# Refining an antibody Fv against Gp01

The starting design is an antibody Fv modelled against the protein Gp01. All structures here are computed, and each change in binding is a model's prediction about the interface rather than a measurement.

Target sequence: MLRSTMKEGQTMTQSGIDWREVLFDLRRLDLMPKDVARELRGVISEAAVRAYTEEVREPSHVRGELILDLWCEKTGKRREDAPRRPLLLRSNPLARVVRA

Starting design: VH: DVQLQESGPSLVKPSQTLSLTCSVTGDSISSGYWSWIRKFPGNRLEYMGYVSFYGLTAYNPSLKSRISITRDTSKNQYYLDLNSVTTEDTATYYCANSAYGYWGQGTLVTVSA VL: DIVLTQSPATLSVTPGNSVSLSCRASQSVSKIFHWYQQKSHESPRLLIKAASTRDSGIPSRFSGSGSGTDFTLSINSVETEDFGMYFCQQNSGTTRTFGGGTKLEIK

Predicted starting complex, target first:
């Protein structure tokens, strides 16, 4: 239900981290989900890394910060340059209205 | 401008603990990989370990029983403790965030009776 | 643990000539592989990251290549300011190691 509601009338208000692209940057450096889990000393499992990559769910704040730290360390990119995407507003009557 | 500065004793006796502080300005240590690296006489570099977000650490296996790297984000400082030193621990010690090319100036620590 | 072996230990070169510095890993490593320069009385300087990407401000005469176990730093037309120590470093996991270094000196 929430997913179908979000397909219609979405309003762009804030960028969120594009976790899929962050994790793909690591994969392009030959860090597969198992390697990411090893680098993070098992705090985030391989299965969780795959779930974040496939956008099944997002990491918690702590897990997100761990992933971003690793991404910066391995890519040499700055935290402020992390990939971002528009945040999709949930079906809220006030937030759902798309305006021209 | 990010700056890193090592501080601590320049002379330590064998069997004691070597304790160093890295003071960081211009960036927060709450995130990033904050490392200790040392250079021995003869110009060999050794990566000692790091502390990163959430206090996550990793240490060089050759030092793992003797090394501790900790941080105090309220002071924007991180620390090296190296236990049970010998004369072979005489080196110039650097703090660094090497992913960004940030290095301290280094501090020479001599271990001698 | 991954051992990085740099060769030669010392490389004497006349300015204007080109050189290649070798670094070999004891087992395969990722391309998260870096080269540093250290001149006398200075802190190390990052030259090349990710095997082949020059760090900001590094002259184009420096280039890096390689993968797996064999990595090379090339310096075209060596300048007098290039003399000093060169170190490779691998970052293929939770631990990192440096090579033993190559001293580049004037012939």
């Amino acid at each position: 239900m929430l997913r179908s509601t979000m397909k219609e009338g979405q309003t762009m208000t804030q960028s969120g981290i594009d976790w899929r692209e962050v994790l793909f940057d690591l994969r392009r450096l030959d860090l597969m989900p198992k390697d990411v889990a090893r680098e993070l000393r098992g705090v985030i499992s391989e299965a969780a890394v795959r779930a974040y990559t496939e956008e099944v769910r997002e990491p918690s704040h702590v897990r997100g910060e761990l992933i971003l730290d690793l991404w910066c360390e391995k890519t040499g990119k700055r935290r402020e340059d992390a990939p971002r995407r528009p945040l999709l507003l949930r079906s809220n009557p006030l937030a759902r209205v798309v305006r021209a | 401008d990010v700056q890193l500065q090592e501080s601590g004793p320049s002379l330590v006796k064998p069997s004691q603990t070597l304790s160093l502080t890295c003071s960081v300005t211009g960036d927060s240590i709450s995130s990033g990989y904050w490392s200790w690296i040392r250079k021995f006489p003869g110009n060999r570099l050794e990566y000692m370990g790091y502390v990163s977000f959430y206090g996550l650490t990793a240490y060089n296996p050759s030092l793992k029983s003797r090394i501790s790297i900790t941080r105090d984000t309220s002071k924007n400082q991180y620390y090296l403790d190296l236990n049970s030193v010998t004369t072979e621990d005489t080196a110039t010690y650097y703090c660094a965030n090497s992913a960004y090319g940030y290095w301290g100036q280094g501090t020479l620590v001599t271990v001698s009776a | 643990d991954i051992v990085l072996t740099q060769s030669p230990a010392t490389l004497s070169v006349t300015p204007g000539n080109s050189v290649s510095l070798s670094c070999r890993a004891s087992q395969s490593v990722s391309k998260i592989f870096h080269w540093y320069q250290q001149k006398s009385h200075e802190s190390p300087r990052l030259l090349i990251k990710a095997a082949s990407t020059r760090d900001s401000g590094i002259p184009s005469r420096f280039s890096g290549s390689g993968s797996g176990t064999d990595f090379t730093l090339s310096i075209n037309s060596v300048e007098t300011e290039d003399f000093g120590m060169y170190f490779c470093q691998q970052n293929s996991g939770t631990t990192r190691t440096f090579g033993g270094g190559t001293k580049l000196e004037i012939k």

Binder residues carry the prefix H: (heavy chain) or L: (light chain), and unprefixed residues belong to the target. Numbering is sequential along each chain.

The heavy chain lies along a target helix. H:Phe53 covers Val62, Glu65, Leu66 and Asp69, while H:Tyr33 rests on Asp69, Leu70 and Glu73. Beyond the helix, H:Tyr100 and H:Tyr102 hydrogen-bond to the loop residues Lys77 and Arg78. From the light chain, L:Arg96 forms a salt bridge with Glu73, L:Asn91 bonds to Glu73 and Lys74, and L:Ile32 sits against Leu29, Leu31 and Lys74. Each trial is built on the current lead, initially this design, and compared with it.

## Trial 1

H:S31K/H:Y100N/H:Y102W/L:I32Y is predicted to weaken binding greatly. The variant cannot be placed reliably, so its contacts are unknown. It replaces both tyrosines at the Lys77–Arg78 loop and puts a larger ring where L:Ile32 meets two leucines, but no one mutation can be blamed.

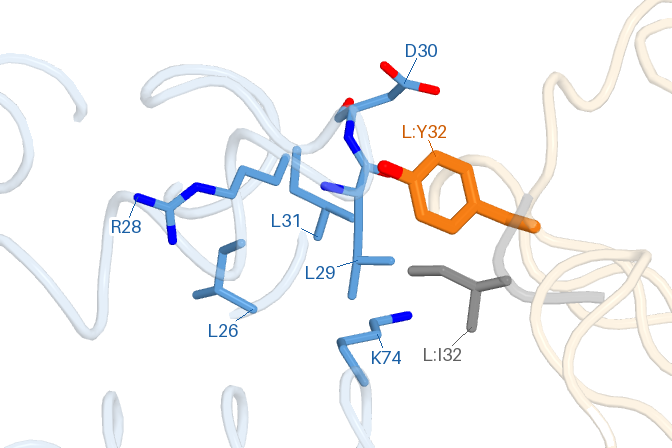
L:I32Y, laid onto the earlier pose near Leu29, Leu31 and Lys74, with the old side chain gray, the new one orange and target residues blue. The close-ups each come from a single predicted structure, whose polar contacts are dashed; the discussion ignores those that don't recur across predictions.

## Trial 2

The H:Y33L/H:S52Y/L:G93R/L:T94E variant is predicted to bind less tightly than the current lead. H:Leu33 keeps only Glu73 of the tyrosine's partners, and H:Phe53 loses its hold on Asp69. H:Tyr52 reaches Leu40 and L:Glu94 pairs with Arg41, but these gains apparently fail to offset thinner coverage of the helix.

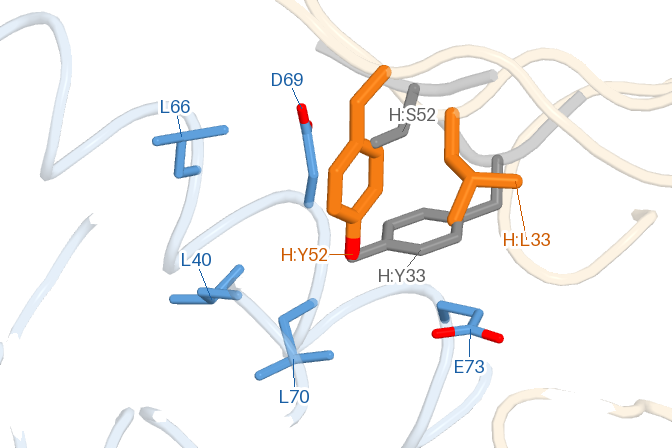
H:Y33L and H:S52Y with Leu40, Asp69, Leu70 and Glu73.

## Trial 3

With H:F53S installed, the Fv is expected to be a superior binder. Serine gives up the ring's packing, keeps the backbone hydrogen bond to Asp69 and adds a side-chain bond to it. Meanwhile H:Tyr54 picks up Glu65 and H:Leu56 picks up Leu66. A small hydroxyl probably suits this acidic spot better, with neighbours supplying the packing. The variant becomes the current lead.

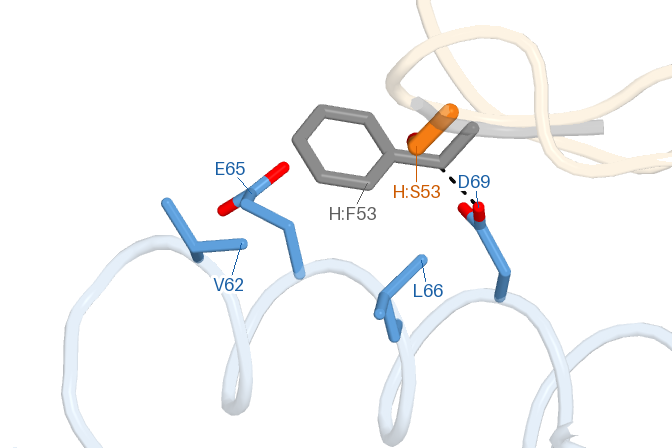
H:F53S with Val62, Glu65, Leu66 and Asp69.

## Trial 4

If the binder takes on L:R96Y, its predicted engagement is preserved. Arginine forms a salt bridge with Glu73 but sits near the like charge of Lys74, whereas neutral tyrosine hydrogen-bonds to both. Elsewhere, H:Tyr100 gains Gly76 and L:Ser30 loses Leu29 and Asp30. The exchanges seem to cancel, and the lead is unchanged.

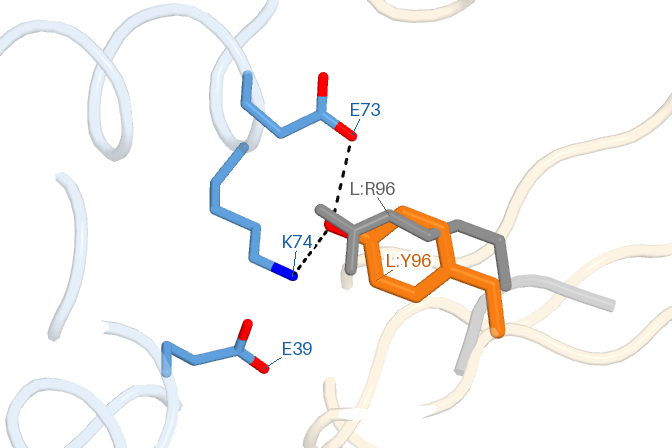
L:R96Y with Glu39, Glu73 and Lys74.

## Trial 5

With H:Y33Q/H:A58P/H:Y102L/L:T94S, computed affinity decreases sharply. H:Gln33 hydrogen-bonds to Glu73 but abandons Leu70, and H:Ser53 loses its backbone bond to Asp69. The other mutations give up packing on Arg41 and Arg38 and the bond to Arg78. The damage may be cumulative.

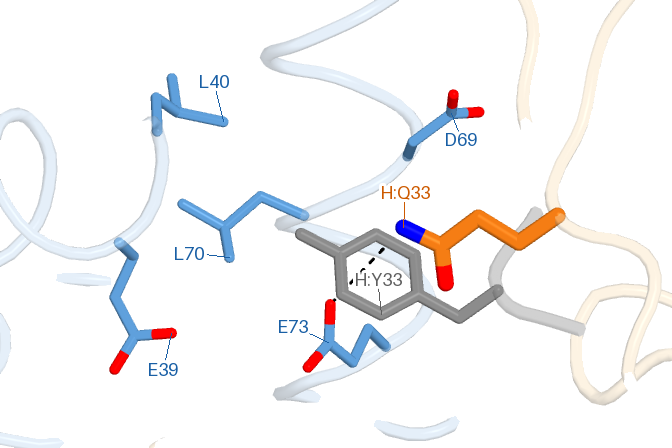
H:Y33Q with Asp69, Leu70 and Glu73.

## Trial 6

H:Y33W/H:Y54F/H:A58S/H:Y100F substantially weakens predicted binding. H:Trp33 keeps the tyrosine's partners, and H:Phe54 adds Leu66. H:Phe100 loses the hydrogen bond to the Lys77 backbone, H:Ser58 only grazes Arg41, and L:Ser30 releases Leu29. These modest changes do not readily explain so large a drop.

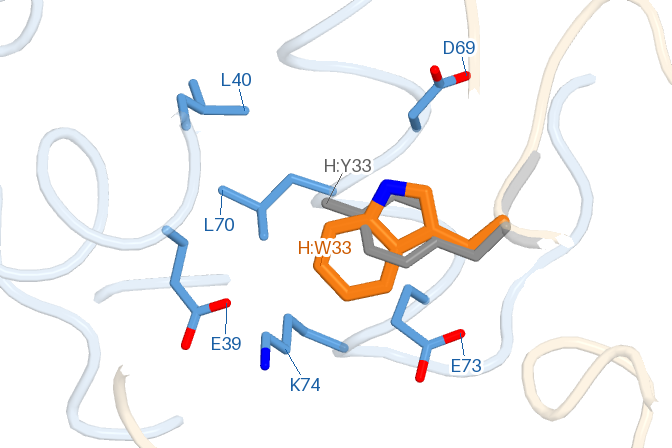
H:Y33W with Asp69, Leu70 and Glu73.

## Trial 7

The L:S92K variant is predicted to bind about as tightly as the current lead. Serine scarcely reaches the target, while the longer lysine lies against Asp30 and Leu31 without forming a salt bridge. The added contact alone brings no evident benefit, and the mutation is not kept.

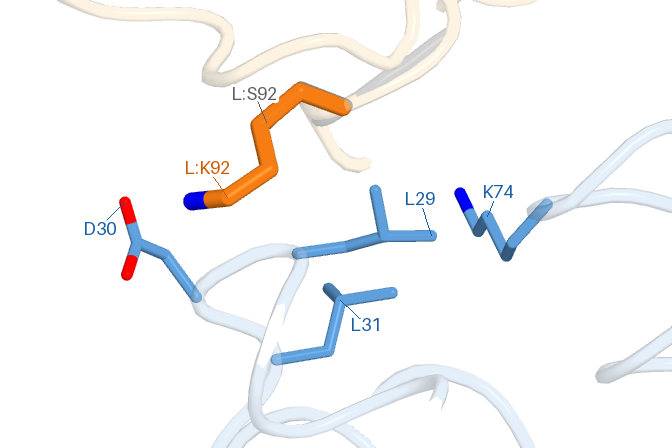
L:S92K with Asp30, Leu31 and Lys74.

## Trial 8

With H:A58G/L:N91S/L:S92K/L:G93S installed, the Fv is modelled as a superior binder. L:Lys92 again meets Asp30 and Leu31, and now also bonds to Lys74 through its backbone. L:Ser91 keeps its own backbone bond to Lys74 but drops asparagine's contacts with Glu73. H:Gly58 leaves Arg41, and L:Ser93 remains peripheral.

Since L:S92K alone is neutral, the gain needs at least one of its companions, perhaps to settle the loop against Lys74. All four mutations enter the lead.

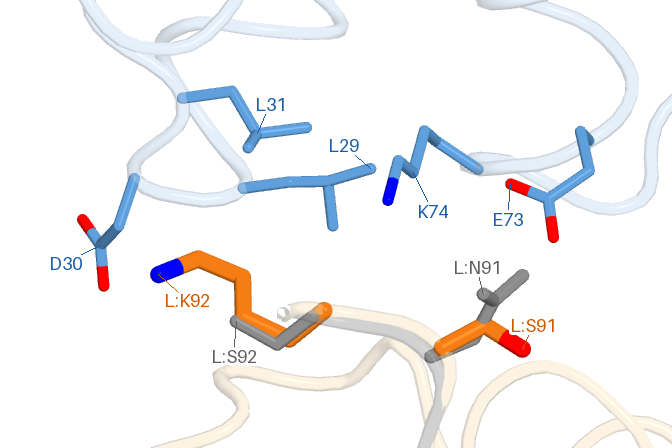
L:S92K and L:N91S with Asp30, Leu31, Glu73 and Lys74.

## Trial 9

If the binder takes on H:Y100F, its computed engagement is essentially preserved. In this lead the tyrosine only packs against Arg78, and phenylalanine does likewise while adding Lys77. The hydroxyl appears dispensable here, which suggests that its removal is not the sole cause of the drop in trial 6. The lead retains tyrosine.

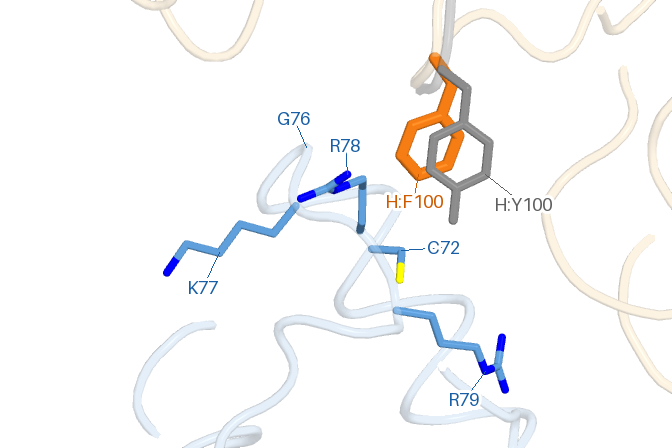
H:Y100F with Lys77 and Arg78.

## Trial 10

With H:G32Y/H:S52M/L:T95P/L:R96Y, predicted affinity increases. H:Tyr32 keeps glycine's backbone bond to Asp69, packs against Cys72 and Arg79, and bonds to the Arg79 backbone. H:Met52 lays a flexible, nonpolar chain over Leu66 and Asp69, which serine hardly reached. L:Tyr96 trades salt bridges with Glu39 and Glu73 for hydrogen bonds to Glu73 and Lys74, while L:Pro95 makes no lasting contact. H:Tyr54 also gains a bond to His61.

Broader coverage of the helix is a plausible cause, though credit cannot be divided. All four mutations are carried forward.

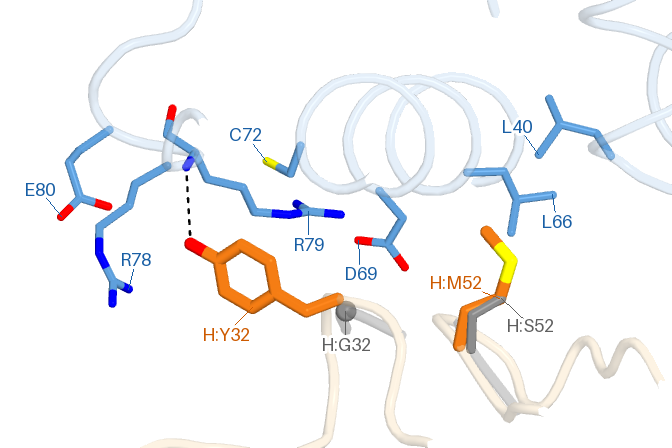
H:G32Y and H:S52M with Leu66, Asp69, Cys72 and Arg79.

## Trial 11

L:S93T has no appreciable effect on predicted binding. Both residues merely brush Arg38, Glu39 and Lys74, so the extra methyl group probably has little to pack against. The lead stands.

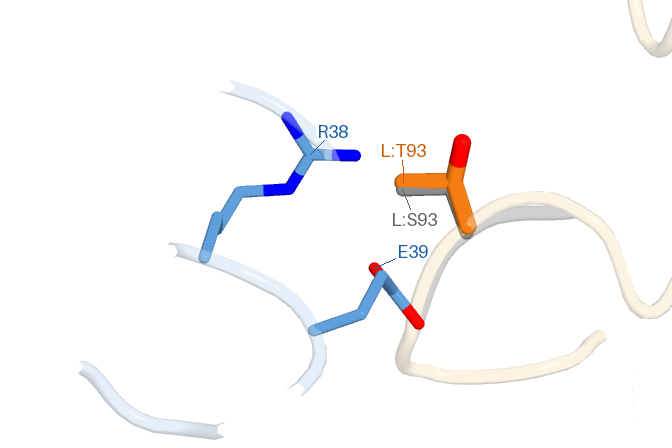
L:S93T with Arg38 and Glu39.

## Trial 12

The H:M52R/L:S30Y/L:S91D/L:K92R variant is predicted to bind far less tightly than the current lead. H:Arg52 forms a salt bridge with Asp69, and L:Arg92 forms one with Asp35. However, L:Arg92 also approaches Arg38 and loses the backbone bond to Lys74, while L:Asp91 puts negative charge beside Glu73. L:Tyr30 leaves Leu29, and H:Tyr100 loses Gly76 and its Lys77 bond. Repulsion and lost contacts may outweigh the new ion pairs.

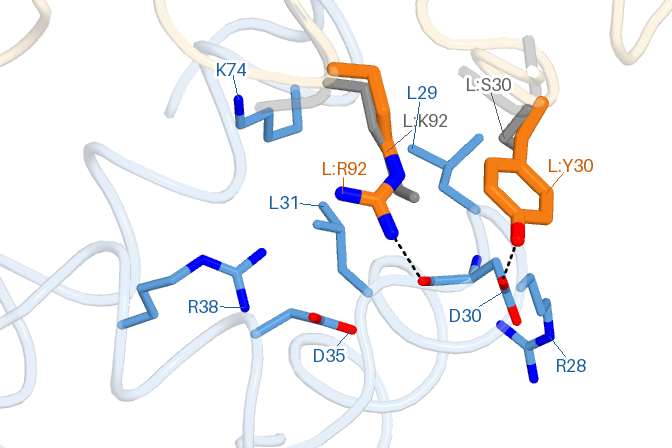
L:K92R and L:S30Y with Leu29, Asp30, Leu31, Asp35 and Arg38.

## Trial 13

With H:Y33E/H:Y100T/H:Y102I/L:Y96N installed, the Fv is expected to be an inferior binder. H:Glu33 leaves Asp69 and crowds Glu73 with like charge. The shorter L:Asn96 loses the bonds to Glu73 and Lys74, and H:Thr100 largely withdraws from the Gly76–Arg78 loop. H:Tyr102 had little contact left to lose, so the other three mutations are likelier causes.

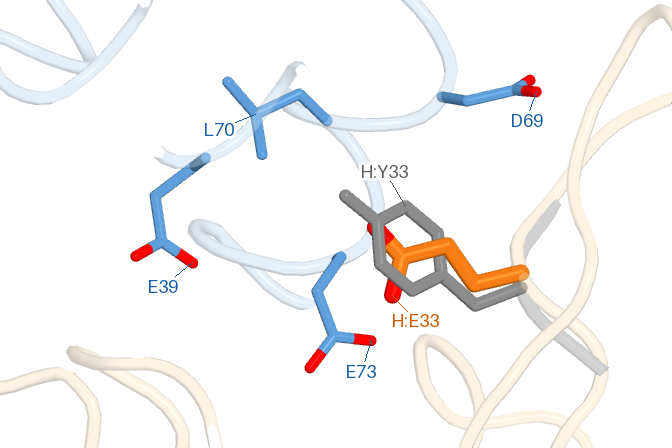
H:Y33E with Asp69, Leu70 and Glu73.

## Trial 14

If the binder takes on H:Y54T/H:Y59G/H:Y102H/L:Y96K, its modelled engagement is severely impaired. H:Thr54 touches only Leu66, surrendering His61, Val62 and Glu65. L:Lys96 pairs with Glu73 but no longer bonds to Lys74, and H:Tyr100 again loses Gly76 and its Lys77 bond. Neither H:Gly59 nor H:His102 holds the target, although glycine could loosen its own loop.

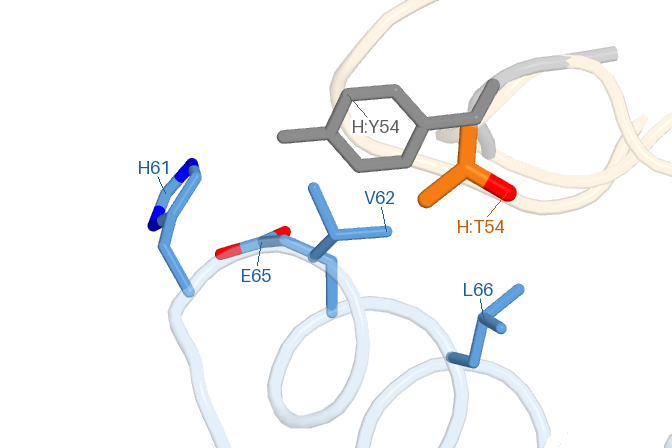
H:Y54T with His61, Val62, Glu65 and Leu66.

## Trial 15

With H:Y32R/H:Y59K/H:Y102I/L:K92I, affinity is predicted to decrease. H:Arg32 retains the backbone bond to Asp69 but loses Cys72 and Arg79, whose positive charge may disfavor another arginine. L:Ile92 keeps Leu31 and Lys74 but misses Asp30. The other two positions make no lasting contact, and H:Tyr100 slips from Gly76 and its Lys77 bond, so several causes are possible.

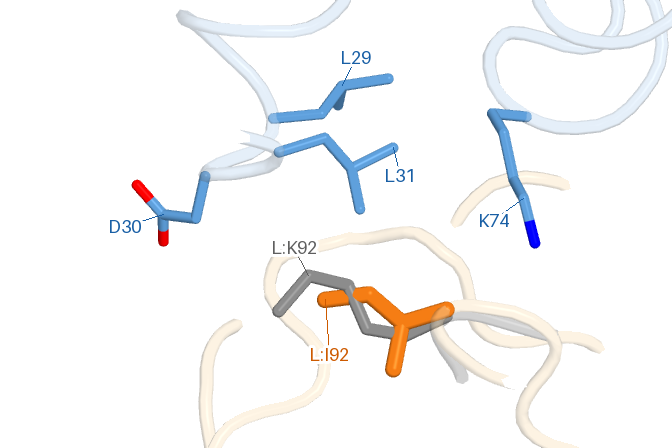
L:K92I with Asp30, Leu31 and Lys74.

## Trial 16

H:M52I/H:Y54K/H:G58E/L:K92V is predicted to weaken binding drastically. No dependable pose emerges, so new contacts cannot be read. The variant removes the methionine and tyrosine that cover the helix from His61 to Asp69, which may contribute, but the cause is unresolved.

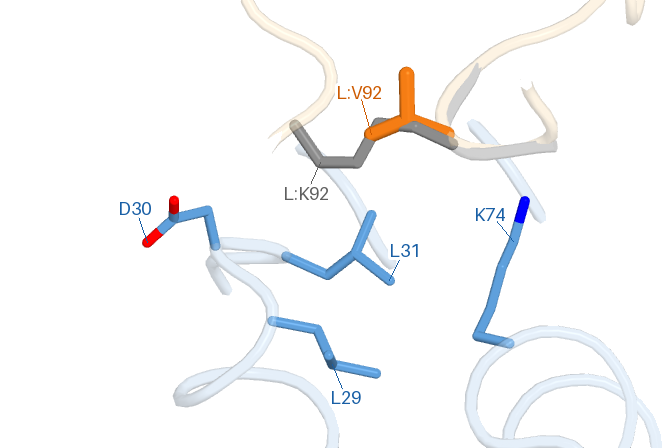
L:K92V, laid onto the earlier pose near Asp30, Leu31 and Lys74.

## Trial 17

The H:Y32G/H:Y100R/L:S91N/L:T94S variant is predicted to bind about as tightly as the current lead. H:Gly32 keeps only the backbone bond to Asp69, H:Arg100 leaves the target, and L:Ser94 retains just its backbone bond to Glu39. L:Asn91 regains Glu73 as L:Tyr96 shifts from Glu73 to Glu39. The contacts do not fully explain the tie, but neither H:Tyr32 nor H:Tyr100 appears indispensable. The lead is unchanged.

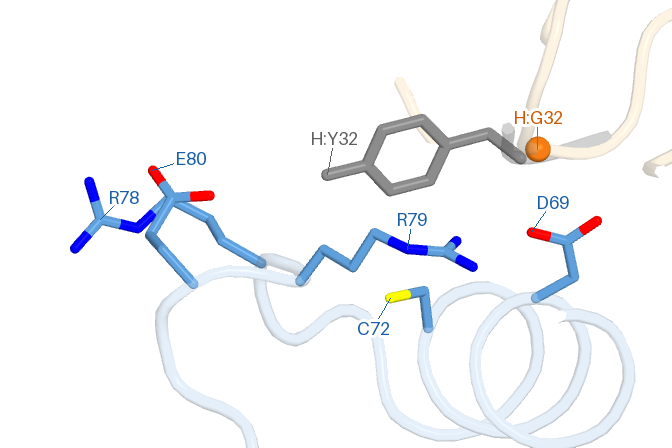
H:Y32G with Asp69, Cys72 and Arg79.

## The resulting design

The best design is the lead from trial 10. It carries H:G32Y/H:S52M/H:F53S/H:A58G and L:N91S/L:S92K/L:G93S/L:T95P/L:R96Y, has a confidently modelled interface, and is predicted to bind far better than the start.

Final design: VH: DVQLQESGPSLVKPSQTLSLTCSVTGDSISSYYWSWIRKFPGNRLEYMGYVMSYGLTGYNPSLKSRISITRDTSKNQYYLDLNSVTTEDTATYYCANSAYGYWGQGTLVTVSA VL: DIVLTQSPATLSVTPGNSVSLSCRASQSVSKIFHWYQQKSHESPRLLIKAASTRDSGIPSRFSGSGSGTDFTLSINSVETEDFGMYFCQQSKSTPYTFGGGTKLEIK

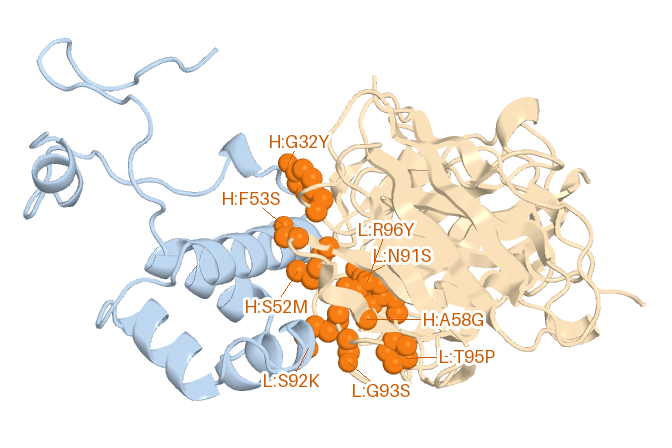
The whole final complex, with the target pale blue, the binder pale orange and side chains that differ from the start as orange spheres.

## What Gp01 asks of a binder

The predictions favor a mostly neutral surface along the helix from His61 to Lys74. The clearest preference is for serine over phenylalanine at H:53, bonding to Asp69, the only gain traced to a single mutation. Around it, the favored design uses methionine at H:52 over Leu66 and tyrosines at H:33 and H:54. Every variant replacing either tyrosine fares worse, though always with other mutations present.

On the light chain, the predictions favor backbone bonds to Lys74 from L:91 and L:92, with serine or asparagine at the first and lysine reaching Asp30 and Leu31 at the second. L:Ile32 supplies nonpolar packing on Leu29 and Leu31. Tyrosine at L:96 serves both Glu73 and Lys74, although by itself it only matches arginine. Rings at H:32 and H:100 cover the Gly76–Arg79 loop but seem replaceable, and L:93 accepts serine or threonine.

The predictions argue against acidic residues beside Glu73, against stripping several aromatic contacts from the helix, and against adding a salt bridge at the cost of nearby packing or like-charge repulsion.